Student: How does this 89-residue minibinder sit on its target, a cyanobacterial ribosomal-protein-alanine acetyltransferase?

Target: MAIHPDYQGQGFGQALLYALLKSAHQRKLEWATLEVRSSNLAAISLYQKFGFQEAGRRRGYYQDSGEDALILWLGGLQKPEFEQDLAKWEGEIRDRLTYLLQEV

Starting binder: QSANFPALTLEGPDGRRFLVIMADGDDEEAEDPYAEIFGVSREEIRRARDEFYAELSPEEANLIRFLRNRNASPEEVREFIRSVLRLLR

The predicted pose of the binder on its target:
Amino acid sequence: MAIHPDYQGQGFGQALLYALLKSAHQRKLEWATLEVRSSNLAAISLYQKFGFQEAGRRRGYYQDSGEDALILWLGGLQKPEFEQDLAKWEGEIRDRLTYLLQEV
Amino acid sequence: QSANFPALTLEGPDGRRFLVIMADGDDEEAEDPYAEIFGVSREEIRRARDEFYAELSPEEANLIRFLRNRNASPEEVREFIRSVLRLLR
């Protein structure tokens, strides 16, 4: 698990994904791919909001549970529309983290 | 020594370069399917991961490293948030 459970649903997953996609954009990459447990609906919803689309499924991929993995792909990382999406997500992350700083 | 970083860059057979994200943070066994898809060894995957880490800004690296930290104190969380907010300026 890449995100501590206490921080799930508070925007930290979005911040991590933003940082990774911003880095990919700066490196001139055109594609991103990830795997996610098929039962992790919250993460899948988050990835789909960033534009990831299901490209495949691997049956029994996770050894601890025997659960399937969804393979998601995102293209177009160099398109102007994606640069606009990055700026939007940065603003949302800034607002969320500023709020959380008052609660911590 | 290298942390289990959830992302790396791999080049496909046709020359396209991908950011590969290991979103559920599985152990090194989860890397085998990308080794097959991209036609690279596990060692090449680990080297690509280390190179990706080395190219991150300190703030980006801290963000990613922190989000994997299950034992951060409230003070460490606060310092992390401030660091991220500086990154986003």

Tutor: Its second strand pairs with the target's strand at Trp31 and Thr33. Its first helix meets the target's Glu35 and Tyr61, and its later helices cover hydrophobic residues including Leu16, Leu20 and Leu97. All structures and outcomes here are computed, not measured. Each round is compared with the incumbent, the best design so far.

Student: Could the binder substitutions Phe18 to Trp and Arg70 to Pro tighten its hold?

Tutor: No, the predicted hold stays similar, so neither is kept. Trp18 adds the target's Ala32 to its contacts with Trp31, Thr33 and Trp73, while Pro70 loses a backbone hydrogen bond to the target's His4.

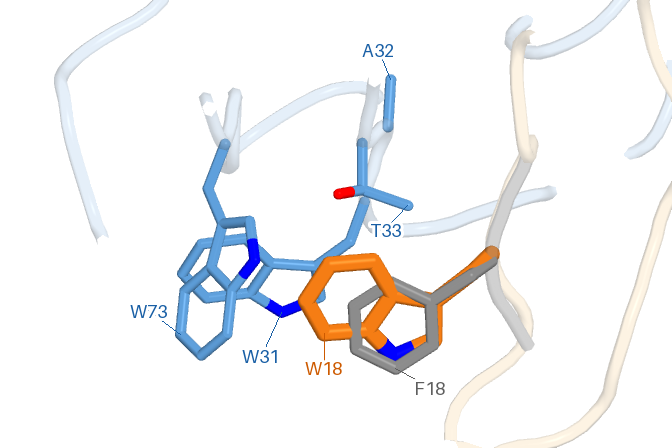
Phe18 to Trp beside Trp31, Ala32, Thr33 and Trp73, with the old side chain gray, the new orange and target residues blue. Dashes in these pictures mark polar contacts in a single prediction; the description keeps to bonds found in a majority of the models.

Student: Would Leu19 to Lys with Asn69 to Tyr disrupt binding?

Tutor: Yes, predicted binding suffers, and the pose is uncertain. Asn69 only grazes the target, but Leu19 nestles against the target's Leu20, Ala24 and Ala32, where a charge is probably unwelcome.

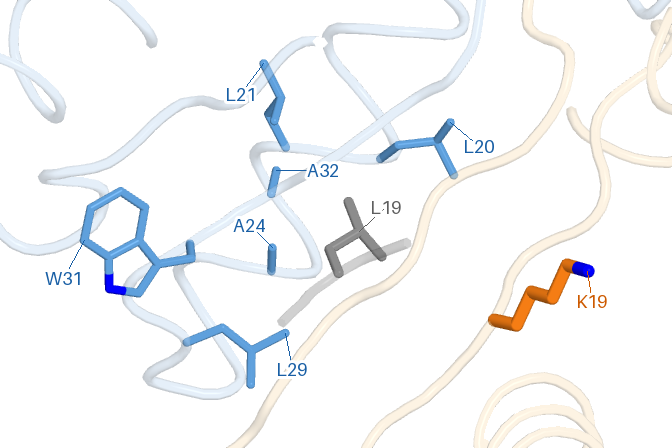
Leu19 to Lys, overlaid on the earlier pose, near the target's Leu20, Ala24 and Ala32.

Student: With Ile21 to Glu, Pro33 to Val and Leu85 to His, would it hold more firmly?

Tutor: Less firmly, by prediction, with no reliable placement. Ile21 touches the target's Leu20 and Leu34, Pro33 its Tyr61, and Leu85 its Arg94 and Leu97. Polar replacements at 21 and 85 may spoil that packing.

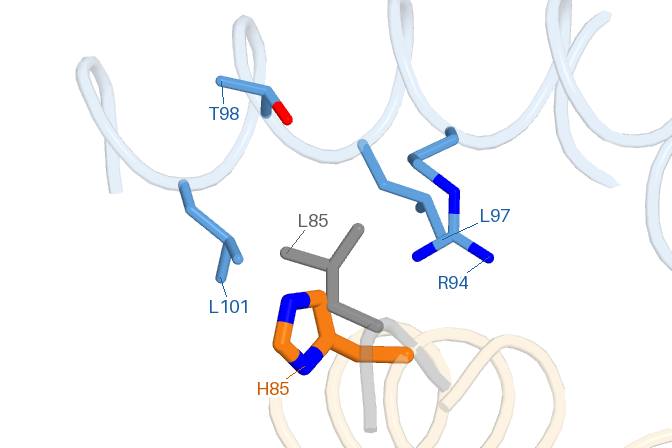
Leu85 to His near the target's Arg94 and Leu97.

Student: What happens with Phe18 to Pro, Leu19 to Met and Phe52 to Tyr?

Tutor: Predicted binding is roughly unchanged, though the pose is doubtful, and the incumbent stays. Phe52 lies against the target's Leu20 and Arg27. Met and Tyr are conservative replacements, but proline suits strands poorly, and the contacts leave the tie unexplained.

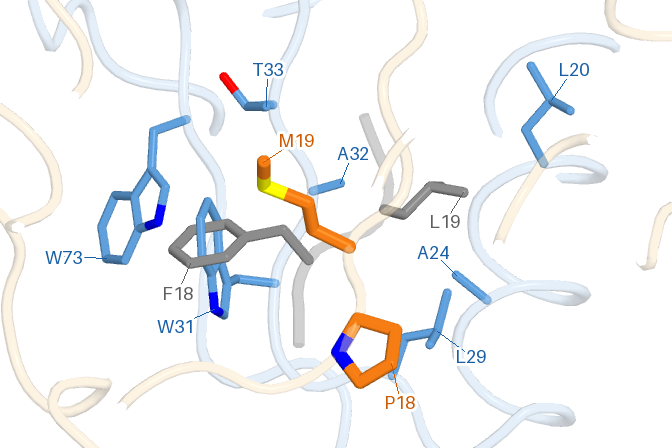
Leu19 to Met and Phe18 to Pro near the target's Leu20, Trp31 and Trp73.

Student: Weaker or stronger with Phe66 to Tyr?

Tutor: Weaker in the prediction, and without a dependable pose. Phe66, in the third helix, has no consistent target contact, so the interface offers no explanation.

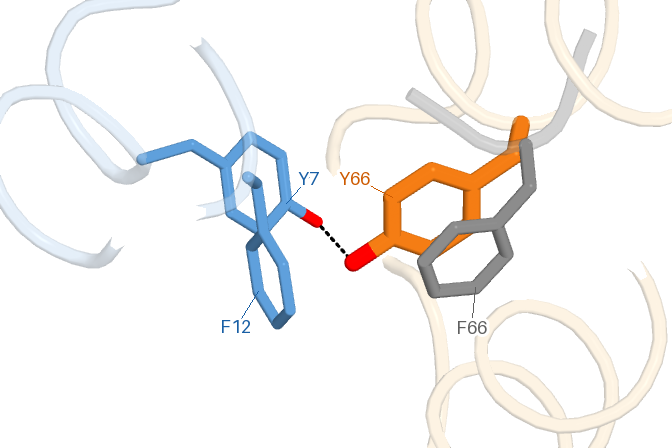
Phe66 to Tyr with the target's Tyr7 and Phe12.

Student: Does Phe18 to Trp alone raise, lower or preserve binding?

Tutor: It raises predicted binding and joins the incumbent. The larger ring plausibly covers the target's Trp31, Thr33 and Trp73 better, and also reaches Ala32. Next door, the binder's Arg17 gains backbone bonds to the target's Glu30. This suggests Pro70 offsets the benefit in the opening round.

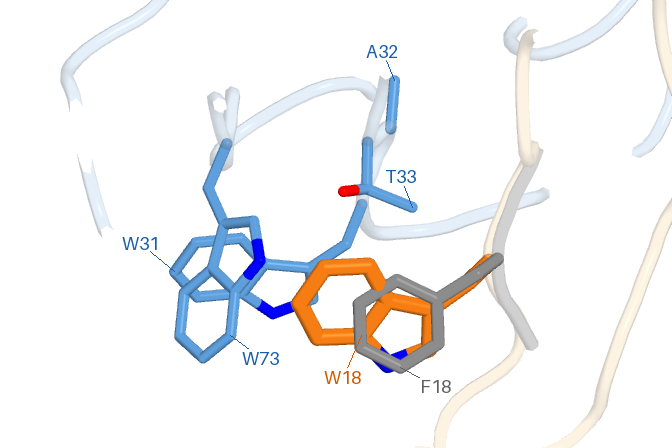
Phe18 to Trp against the target's Trp31, Ala32, Thr33 and Trp73.

Student: Could Leu19 to Asp, Leu67 to Gln and Leu88 to Phe tighten the hold?

Tutor: No, the predicted hold is far looser, and the pose unresolved. Asp19 brings charge to a greasy patch, Gln67 replaces a nonpolar partner of the target's Leu16, and Phe88 adds bulk where leucine meets the target's Glu90 and Arg94. Any could contribute.

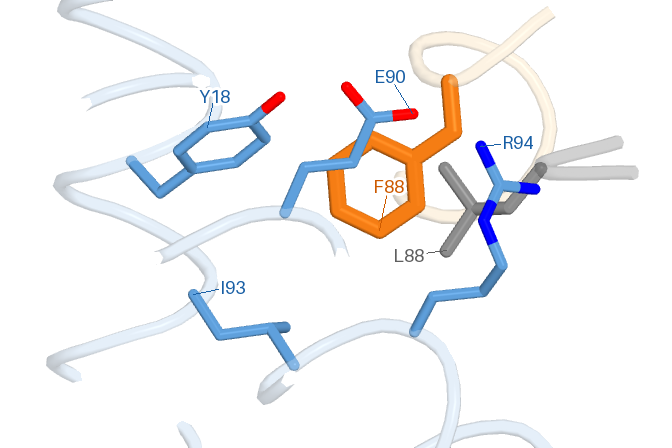
Leu88 to Phe near the target's Tyr18, Glu90, Ile93 and Arg94.

Student: Would Trp18 to Tyr, Ala23 to Lys and Ala30 to Phe disrupt binding?

Tutor: Yes, modelled binding falls, with no trustworthy pose. Tyr18 offers a smaller ring. Both alanines bond through their backbones, Ala23 to the target's N-terminus and Ala30 to its Tyr61, so larger side chains might crowd those approaches.

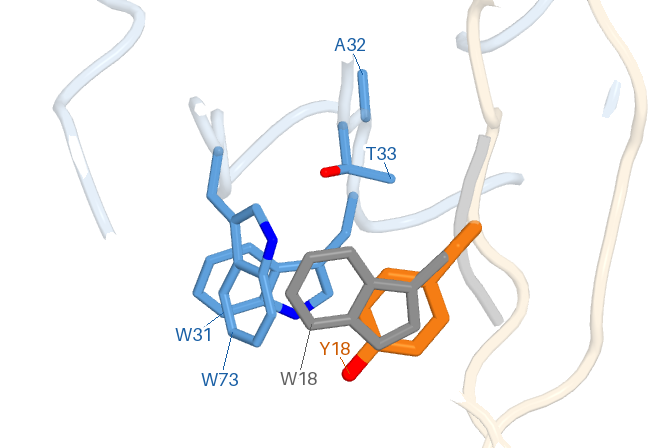
Trp18 to Tyr beside the target's Trp31, Thr33 and Trp73.

Student: With Pro33 to Leu, Val77 to Arg and Ile81 to Ala, would it hold more firmly?

Tutor: Much more firmly, the prediction says, and all three are kept. Pro33 touches only the target's Tyr61, whereas Leu33 also reaches Glu35, Arg58 and Ile71, perhaps filling unused space. The binder's Ala23 and Asp24 gain backbone bonds to that Glu35. In the fourth helix, Arg77 gives up the target's Tyr7, and Ala81 its Phe12 and Leu100. Leu33 is the likeliest contributor, but it isn't isolated.

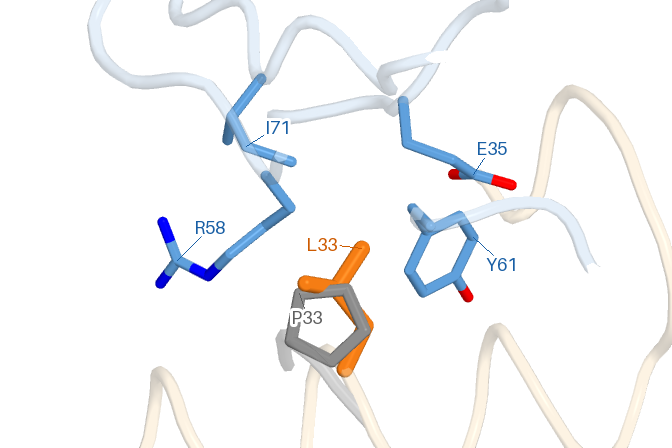
Pro33 to Leu among the target's Glu35, Arg58, Tyr61 and Ile71.

Student: What happens with Leu33 to Asp?

Tutor: Predicted binding gets much weaker. Asp33 forms a salt bridge with the target's Arg58, but loses Ile71 and sits near negatively charged Glu35, whose bonds to the binder's Ala23 and Asp24 vanish. Repulsion and lost packing apparently outweigh the bridge.

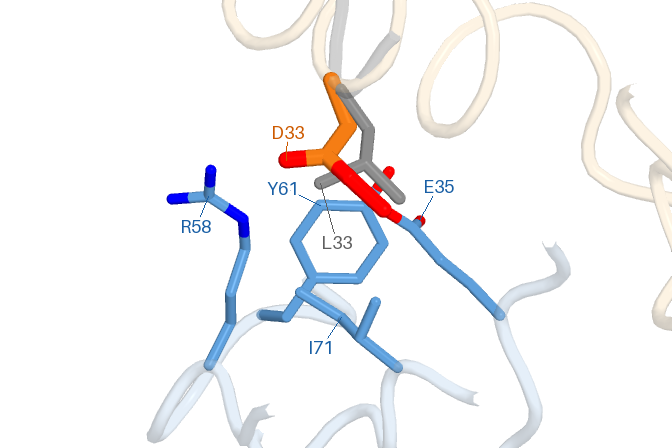
Leu33 to Asp near the target's Glu35, Arg58, Tyr61 and Ile71.

Student: Weaker or stronger with Thr9 to Pro and Arg17 to Pro?

Tutor: Far weaker, as modelled. Both strand positions still touch the target's Leu29, but 17 loses hydrogen bonds to the target's Arg27 and Trp31. Proline lacks a backbone NH, and two together may distort the sheet.

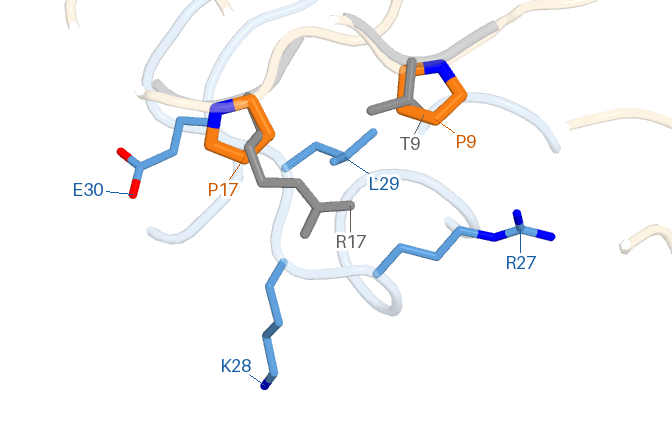
Arg17 to Pro and Thr9 to Pro near the target's Arg27, Leu29 and Glu30.

Student: Do Arg16 to Thr and Leu87 to Tyr raise, lower or preserve binding?

Tutor: They raise predicted binding, and both are carried forward. Thr16 keeps the target's Glu30 but releases Trp31. Leu87 has no lasting contact, while Tyr87 reaches from the fourth helix to the target's Ala19 and Lys22. Threonine's liking for strands or tyrosine's added surface could explain the gain.

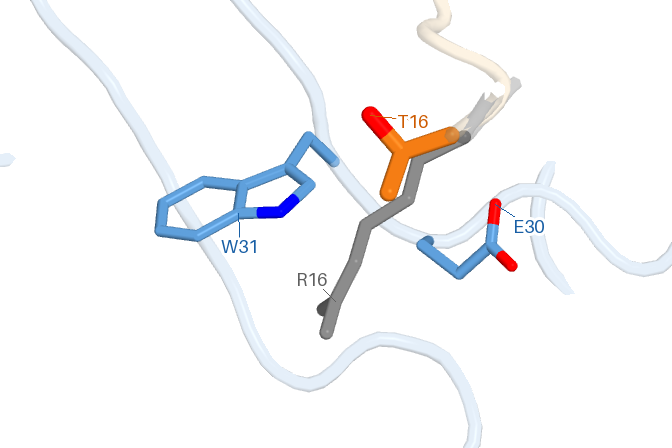
Arg16 to Thr beside the target's Glu30 and Trp31.

Student: Could Arg17 to Pro, Met22 to Trp and Glu79 to Ala tighten the hold?

Tutor: No, a looser hold is predicted. Positions 22 and 79 contribute little contact before or after. Pro17 retains strand pairing but drops the bond to the target's Arg27, and the binder's Asp24 loses its salt bridge to the target's Arg37. Either loss could matter.

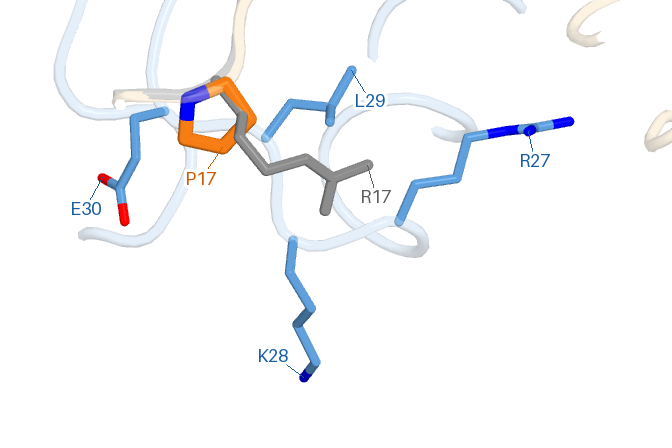
Arg17 to Pro near the target's Arg27, Leu29 and Glu30.

Student: Would Arg17 to Pro, Ala23 to Pro and Tyr34 to Phe disrupt binding?

Tutor: Yes, computed binding declines. Pro17 again drops the bond to the target's Arg27, and Pro23 loses backbone bonds to its Ile3 and Glu35. Phe34, lacking a hydroxyl, still touches Glu35 but no longer bonds to it. The thinner polar network may be responsible.

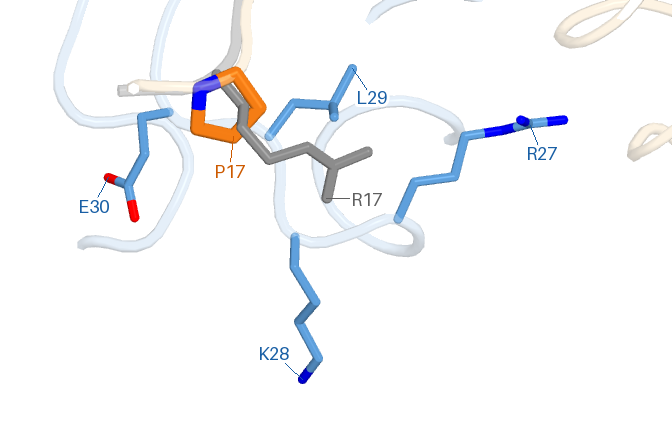
Arg17 to Pro by the target's Arg27, Lys28, Leu29 and Glu30.

Student: With Glu60 to Arg, Leu63 to Gln and Leu67 to His, would it hold more firmly?

Tutor: Less firmly, by prediction. Along the third helix, Arg60 gains the target's Ala19, which the binder's Tyr87 loses. Gln63 brushes the target's Leu16, and His67 replaces leucine against it. Polar groups probably suit this hydrophobic face poorly.

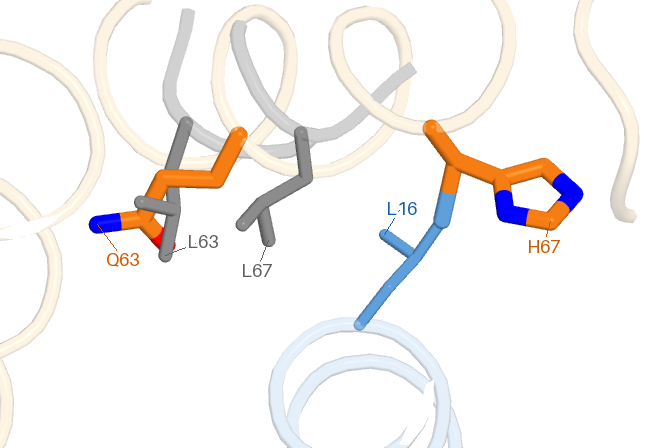
Leu67 to His and Leu63 to Gln near the target's Leu16, with the old binder overlaid on the new pose.

Student: What happens with Leu19 to Thr, Ile37 to Leu and Arg77 to Met?

Tutor: Predicted binding gets much weaker. Leu37 and Met77 keep their target partners, Ile71 and Phe12. Thr19 preserves strand pairing but no longer reaches the target's Leu20, making the shorter, more polar side chain the main suspect.

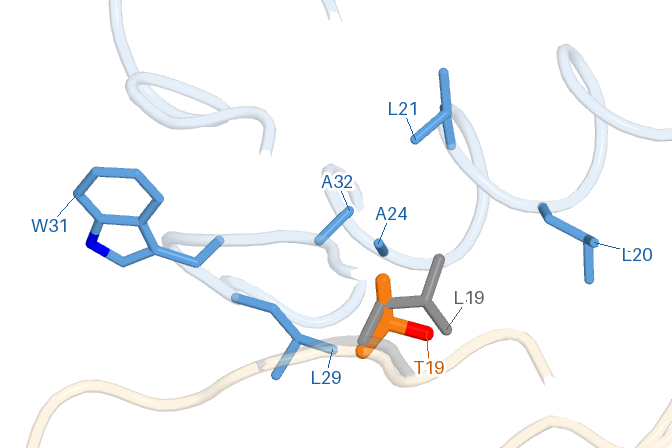
Leu19 to Thr near the target's Leu20, Ala24 and Ala32.

Student: Weaker or stronger with Leu63 to Tyr?

Tutor: Weaker, as predicted. Leu63 has no stable contact in the incumbent. Tyr63 reaches the target's Ala19, but the binder's Tyr87 loses Ala19 and Lys22, and its Val84 loses the target's Ala15. The new ring seems to displace useful packing.

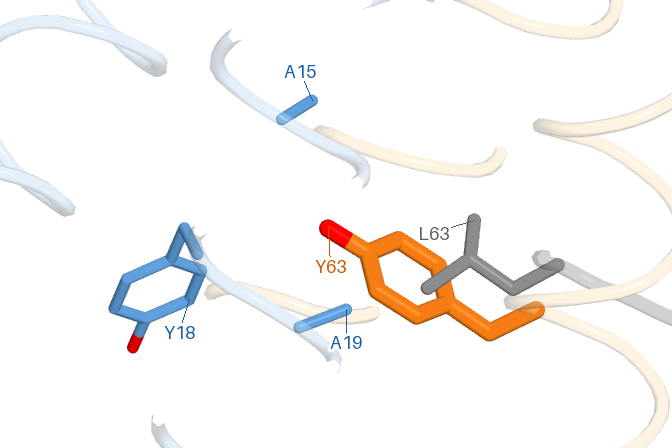
Leu63 to Tyr near the target's Ala15, Tyr18 and Ala19.

Student: Which design comes out best?

Tutor: The one carrying Thr16, Trp18, Leu33, Arg77, Ala81 and Tyr87. Its interface is confidently modelled, and its predicted binding far exceeds the starting design's.

Final binder: QSANFPALTLEGPDGTRWLVIMADGDDEEAEDLYAEIFGVSREEIRRARDEFYAELSPEEANLIRFLRNRNASPEERREFARSVLRYLR

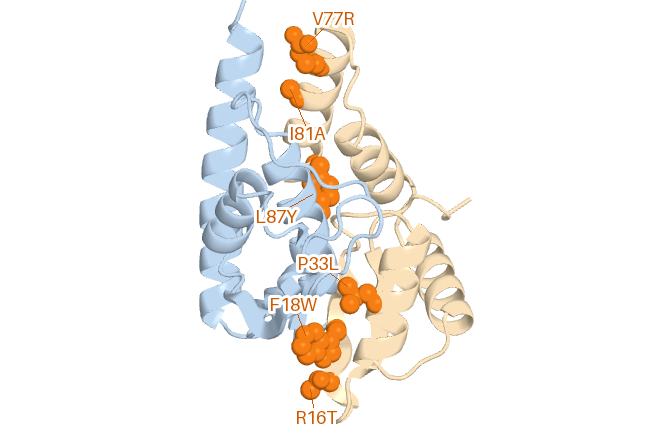
The final complex, target pale blue and binder pale orange, with side chains changed from the start as orange spheres.

Student: So what does this target want?

Tutor: The predictions favor a binder strand paired along the target's Glu30 to Thr33, with tryptophan at binder position 18 and sizable nonpolar side chains at 19 and 21. They favor leucine at 33, reaching the target's Ile71, and hydrogen bonds from Ala23, Asp24 and Tyr34 around the target's Glu35 and Arg37. The later helices do best with leucines at 67, 85 and 88 and room for Tyr87.

They disfavor aspartate at 33 and tyrosine at 63 or 66. Proline at 17 and polar residues at 19 or 67 also look risky, though these appear only alongside other substitutions.